Nanobody variants against a TUDOR domain protein

The target is hypervirulence associated protein TUDOR domain-containing protein, from Alphaproteobacteria.

Target sequence: MRREFEHGDAVSWDTSQGKTEGRVVRKQTSQTKIKGHIVKASAENPQYIVESDKSGKRAAHKPEELRKV

Starting nanobody, numbered sequentially along the chain: DVQLVESGGGLVQPGGSLRLSCAASGFTLSIKAMGWFRQAPGKEREFIGAIDVADGETWYAYSEKGRFTISRDNSKNTLYLQMNSLRPEDTAVYYCAADTSDDGTSDHYNYWGQGTLVTVSS

Predicted starting complex, target first:
């Protein structure tokens, strides 16, 4: 069963500098770009836009890449 | 290389407004996002808000109460922070930052300005 998250959920994920924490901004169900990077999301394979508490940077992650904190 | 220079800081009375500027130069086409931060004496640097350069979307720290507005003039490569209803606790050095990373998972900004001091005092 695929993990599901809501706006504002506290989550953690891995970055190139280690694990970080932040909030879910939204569920993305269509292709888009973040900072010029293509996010290949669809209704069948949604991703989540998250925002780091420390840096404010946004990224897209698949449900399985996120953990509730 | 990218260079960032903040300006517009100064002394302002409580309730006042101030507009900060951040001029970007160098390899500015490599910039993916820009942000504003501040650091009060004895405190950790605090995220204020950011803008995605590609689509112009802005967002703000969860603690931000709507007093600050971020905008960018693409033709001048200049980022702005409009600060309204200033309070003494807004006293800090304000920093502009730019993200040029090709790593979409990076939690750091690559370039930082020297900062501009804002003092809110009667």
């Amino acid at each position: 069963m695929r993990r599901e998250f809501e706006h504002g959920d506290a989550v953690s994920w891995d970055t190139s500098q280690g694990k970080t924490e932040g909030r879910v901004v939204r569920k993305q169900t269509s292709q888009t770009k973040i900072k010029g990077h293509i996010v290949k999301a669809s209704a069948e394979n949604p991703q989540y836009i998250v925002e780091s508490d420390k840096s404010g940077k946004r990224a897209a992650h698949k449900p399985e890449e996120l953990r509730k904190v | 290389d990218v260079q960032l220079v903040e300006s517009g800081g100064g002394l302002v009375q409580p309730g006042g407004s101030l507009r900060l500027s951040c001029a970007a130069s160098g390899f500015t086409l490599s910039i993916k996002a820009m942000g504003w931060f501040r650091q009060a004496p004895g405190k950790e640097r605090e995220f204020i808000g950011a803008i995605d350069v590609a689509d112009g979307e802005t967002w703000y720290a969860y603690s931000e109460k709507g007093r600050f507005t971020i905008s960018r003039d693409n033709s001048k490569n200049t980022l702005y922070l409009q600060m309204n209803s200033l309070r003494p606790e807004d006293t800090a050095v304000y920093y502009c930052a730019a993200d040029t990373s090709d790593d979409g998972t990076s939690d750091h900004y690559n370039y930082w300005g020297q900062g501009t001091l804002v003092t809110v005092s009667s």

All structures and binding outcomes here are computed predictions, not measurements.

Q: What happens with K to Y at position 32 in the binder's CDR1, plus D to A at position 107 in CDR3?

A: The variant ranks lower than the starting design, which stays as the baseline. Neither has a reliable pose, so contacts cannot explain the result.

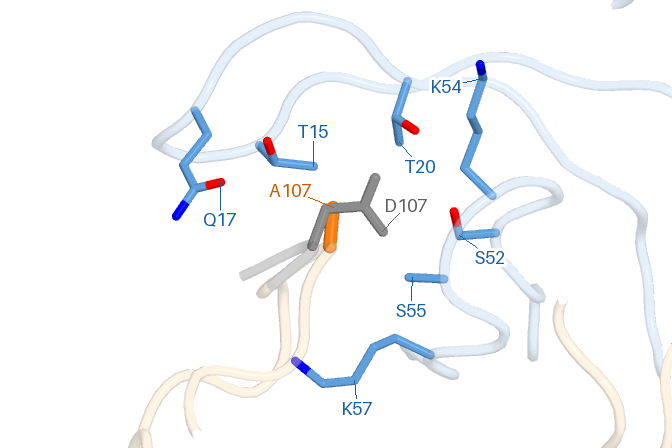
D to A at position 107 near target T20, S52 and S55, with the old side chain gray, the new one orange and target residues blue. Only one of the repeated predictions is pictured each time, with dashes for its possible hydrogen bonds; a bond that most other predictions lack is treated as absent in the text.

Q: What about D to M at position 103 with D to S at position 107?

A: Computed binding goes down. CDR3 loses two negative charges, but the binder's placement remains too uncertain to say why that might matter.

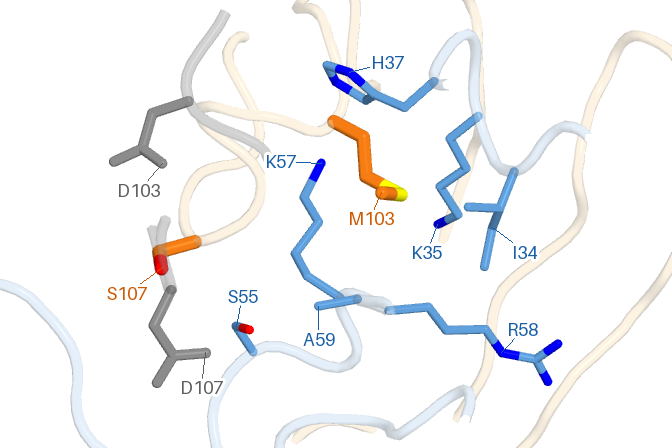
D to M at position 103 and D to S at position 107, with target K35, H37 and S55.

Q: How does W to D at position 59, in CDR2, fare with D to L at position 103?

A: This pair also ranks lower. Again there is no dependable pose to interpret, and the two effects cannot be separated.

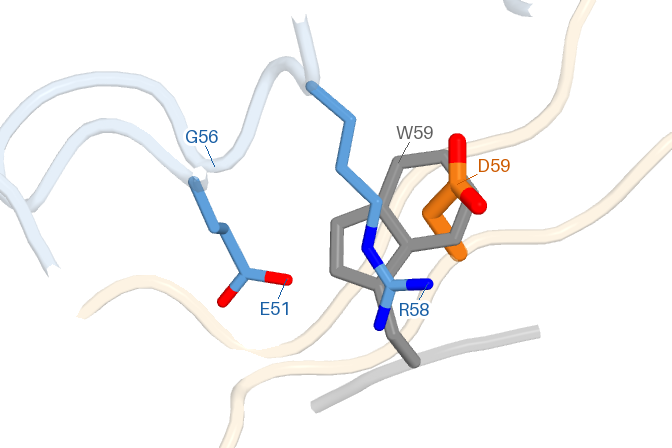
W to D at position 59, with target E51, G56 and R58.

Q: What does Y to W at position 109, in CDR3, do?

A: It ranks higher and becomes the baseline. The binder now has a credible pose, in which W109 hydrogen bonds to the backbone of target S55 and rests against target K57. The larger ring probably suits this spot by combining a hydrogen bond donor with a broad face for the lysine chain.

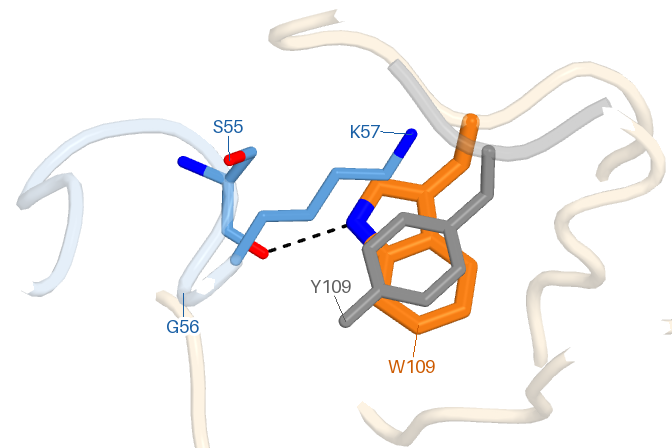
Y to W at position 109, with target S55, G56 and K57.

Q: What follows from S to R at position 101 and D to L at position 107, both in CDR3?

A: Computed binding goes down sharply, and the pose becomes uncertain. Binder S101 only grazes target K57 in the baseline, whereas D107 hydrogen bonds to target T20, S52 and S55. Leucine's side chain cannot make those bonds, and arginine may be repelled by the lysine, so either could contribute.

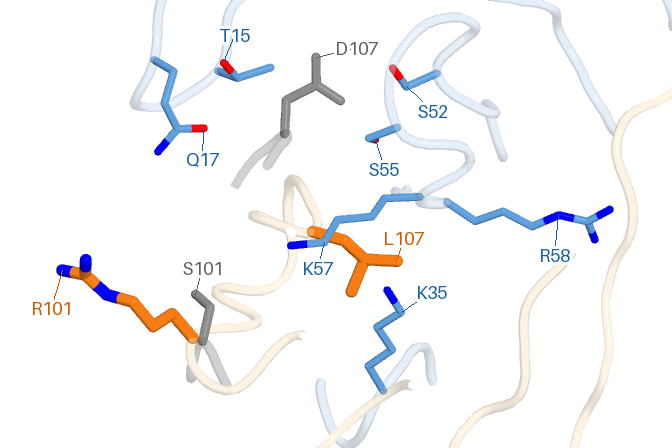
S to R at position 101 and D to L at position 107, overlaid on the baseline pose, with target S52, S55 and K57.

Q: And D to A at position 107 alone?

A: The variant ranks far lower, with no reliable pose. This isolates the aspartate, which lies against target T15 and T20. Its hydrogen bonds among the target's hydroxyl-bearing residues likely anchor CDR3, and a methyl group cannot replace them.

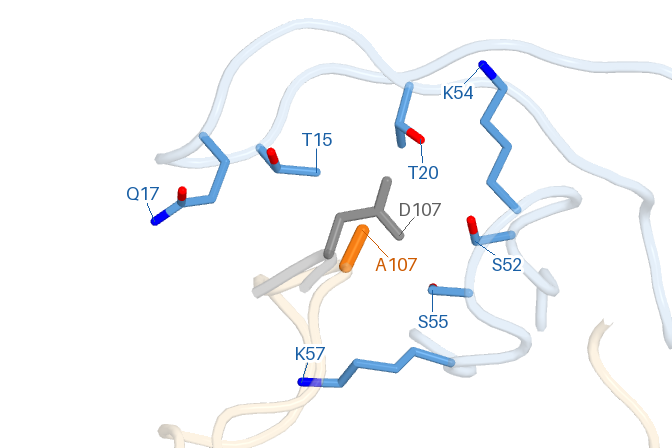
D to A at position 107, with target T15, T20, S52 and S55.

Q: How does W to Q at position 59 do with S to T at position 106, in CDR3?

A: Computed binding is about level, and the baseline stays. Like tryptophan, glutamine bonds to the backbone of target G56 and lies against target R58, and it adds a hydrogen bond to target E51. Threonine keeps serine's bond to target K57, while binder D103 loses one to target S16. The gain and loss may offset each other.

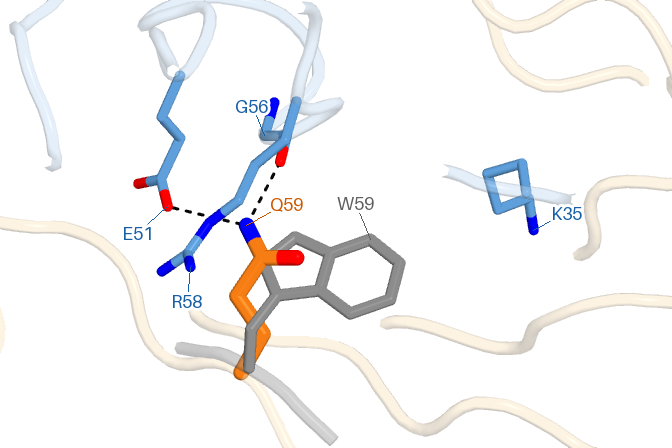
W to Q at position 59, with target E51, G56 and R58.

Q: What is the effect of H to E at position 108, in CDR3?

A: Computed binding goes up greatly, and this becomes the baseline. Glutamate rests against target Q17 where histidine makes a hydrogen bond, and the backbone bond to target K57 remains. Elsewhere, binder E57 gains a salt bridge with target R58, W59 meets target E51 and S106 bonds to target Q17, while binder F37 and Y62 lose contacts. The local change hardly explains so large a gain, though negative charge plausibly suits this lysine-rich surface.

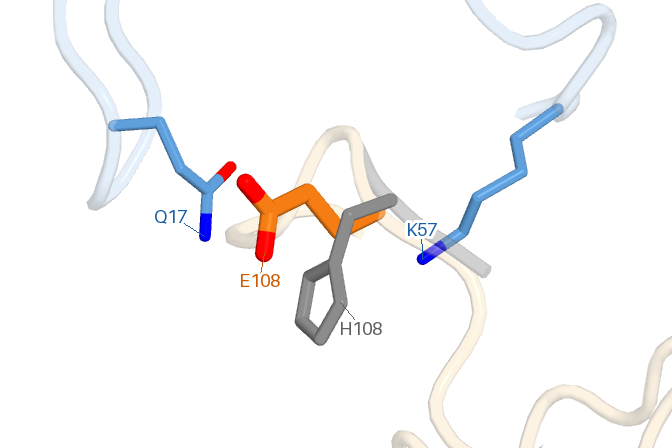
H to E at position 108, with target Q17 and K57.

Q: What about K to Y at position 32 with G to I at position 104, in CDR3?

A: The pair ranks higher and is carried forward. Tyrosine lies against target K35, as lysine does. Glycine only brushes target A59, but isoleucine fits against target I34, K35 and H37. Binder residues 101 to 103 gain hydrogen bonds to target K35 and H37, although some contacts go, including binder E57's salt bridge. Added nonpolar contact and relief of lysine-lysine repulsion may both help.

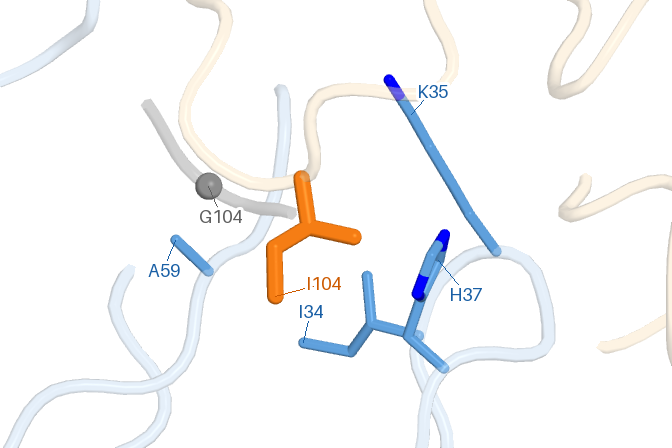
G to I at position 104, with target I34, K35 and H37.

Q: What happens with D to Q at position 55, in CDR2, and W to R at position 109?

A: The variant ranks far lower. Position 55 gives up only a faint contact with target K33. Arginine keeps the bond to target S55 and the contact with target K57, but brings positive charge beside that lysine, a possible cost. Binder Y32 and D52 also lose their hold on target K35.

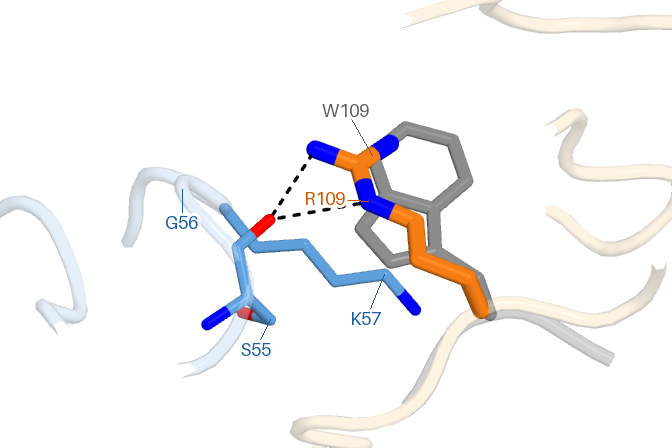
W to R at position 109, with target S55, G56 and K57.

Q: And W to G at position 59 with W to L at position 109?

A: Computed binding falls steeply. Glycine loses the bond to target G56 and the packing against target R58. Leucine still meets target K57 but cannot bond to the backbone of target S55. Several hydrogen bonds to target K35 and H37 disappear too. Removing either tryptophan could be responsible.

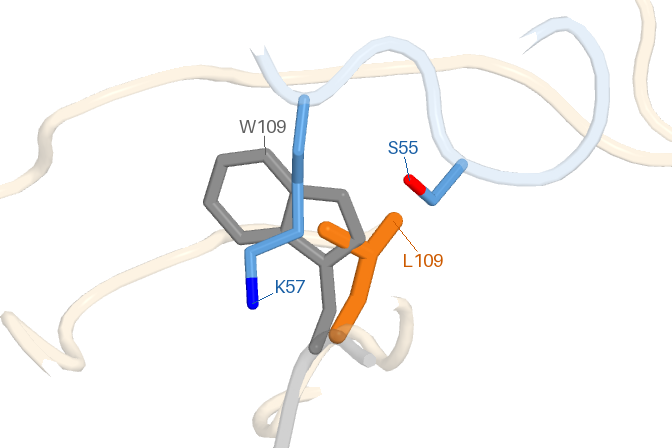
W to L at position 109, with target S55 and K57.

Q: How do A to E at position 33, in CDR1, and A to T at position 54, in CDR2, fare?

A: Computed binding goes up, and both join the baseline. Where the alanines offer little contact, E33 lies against target K35 and forms a salt bridge with target K57, while T54 meets target K35 and G36 and bonds to the latter's backbone. Binder D107 also gains a salt bridge with target K54. Charge pairing and a closer fit probably contribute.

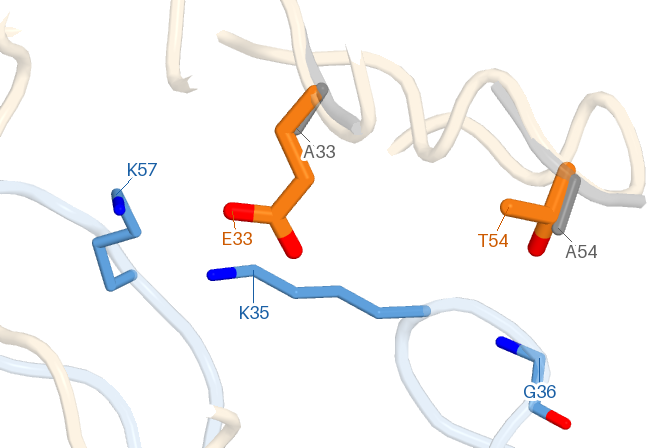
A to E at position 33 and A to T at position 54, with target K35, G36 and K57.

Q: What comes of I to T at position 104 with S to R at position 106?

A: The rank is about the same, and neither is kept. Threonine retains contact with target I34 and H37 but not K35. Arginine gives up serine's bond to target Q17 and sits near the like charge of target K57. A new salt bridge from binder E33 to target K35 may compensate.

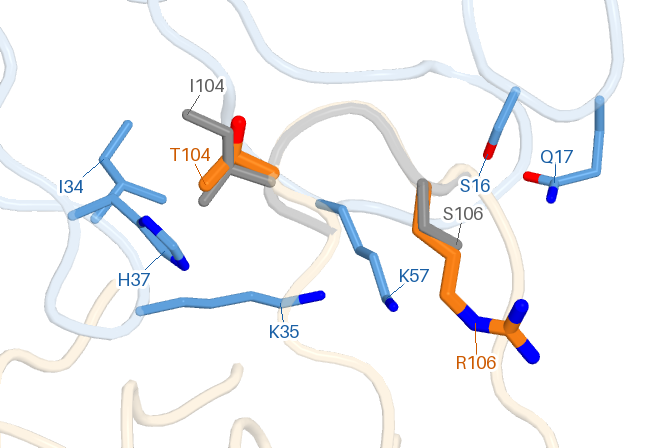
I to T at position 104 and S to R at position 106, with target Q17, I34, H37 and K57.

Q: What about E to A at position 33 with D to S at position 107?

A: This variant ranks far lower. Alanine loses the contacts with target K35 and K57. Serine bonds to target Q17 but lacks aspartate's bonds to target T20 and S52 and its salt bridge with target K54. Losing two acids that pair with lysines is a likely cause.

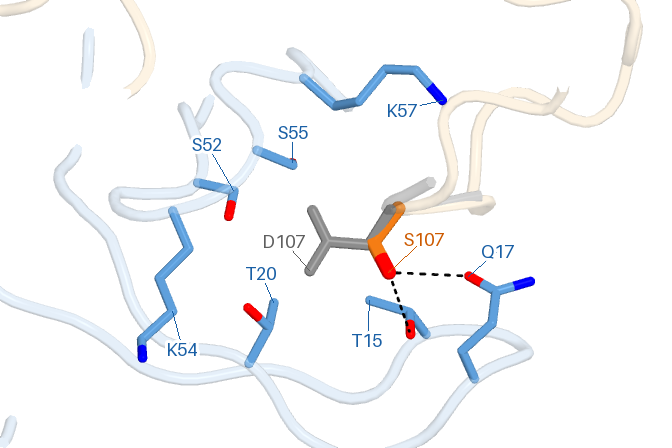
D to S at position 107, with target Q17, T20, S52 and K54.

Q: What do D to W at position 103 and T to Y at position 105 do in CDR3?

A: Computed binding goes down. Both positions keep their backbone bonds, and tyrosine adds contacts with target A59, A60 and H61. However, position 103 loses its hydrogen bond to target S16, as do binder D102 to target H37 and binder S106 to target Q17. These losses seem to outweigh the added packing.

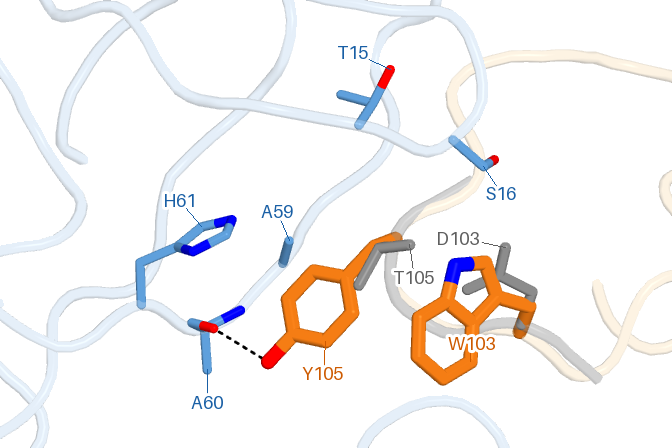
D to W at position 103 and T to Y at position 105, with target S16, A59, A60 and H61.

Q: How does D to S at position 107 fare alone?

A: It ranks lower. Serine still bonds to target S55, but the links to target T20, S52 and K54 are gone. The drop is smaller than when E to A at position 33 accompanies it, suggesting that binder E33 makes its own contribution.

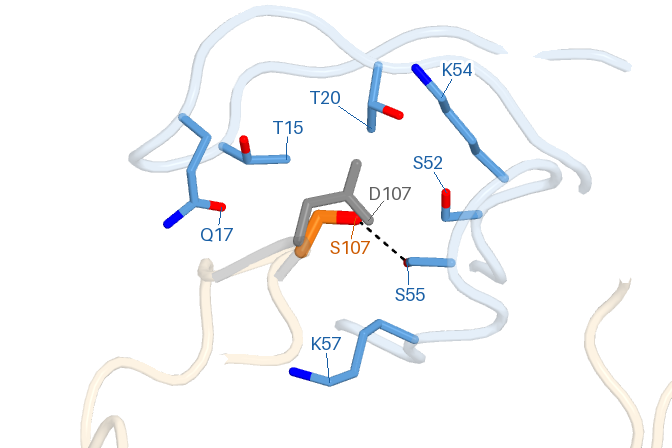
D to S at position 107, with target T20, S52, K54 and S55.

The best design overall carries Y32, E33, T54, I104, E108 and W109. It ranks far higher than the start and has a confidently predicted interface.

Its sequence: DVQLVESGGGLVQPGGSLRLSCAASGFTLSIYEMGWFRQAPGKEREFIGAIDVTDGETWYAYSEKGRFTISRDNSKNTLYLQMNSLRPEDTAVYYCAADTSDDITSDEWNYWGQGTLVTVSS

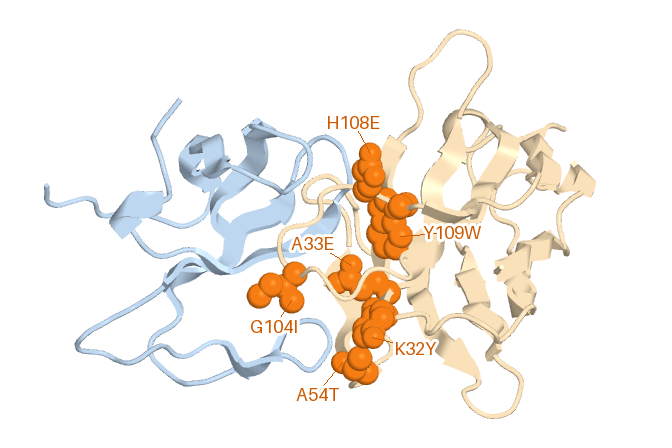
The whole final complex, with the target pale blue, the binder pale orange and side chains that differ from the start as orange spheres.

The predictions favor an acidic binder facing target K35, K54 and K57, with CDR3 carrying much of the interface. Single substitutions give the clearest support to three binder residues: aspartate at 107 for its hydrogen bond network, glutamate at 108 beside target Q17 and K57, and tryptophan at 109 for packing and a bond to the target backbone.

Paired substitutions support glutamate at binder position 33 and, less separably, tyrosine at 32, threonine at 54 and isoleucine at 104, all around target K35. Position 59 appears to need a side chain that both packs and donates a hydrogen bond, such as tryptophan or glutamine. The predictions disfavor replacing binder D107. With less certainty about individual blame, they also disfavor arginine or leucine at 109, glycine or aspartate at 59, and large aromatics at 103 and 105 together.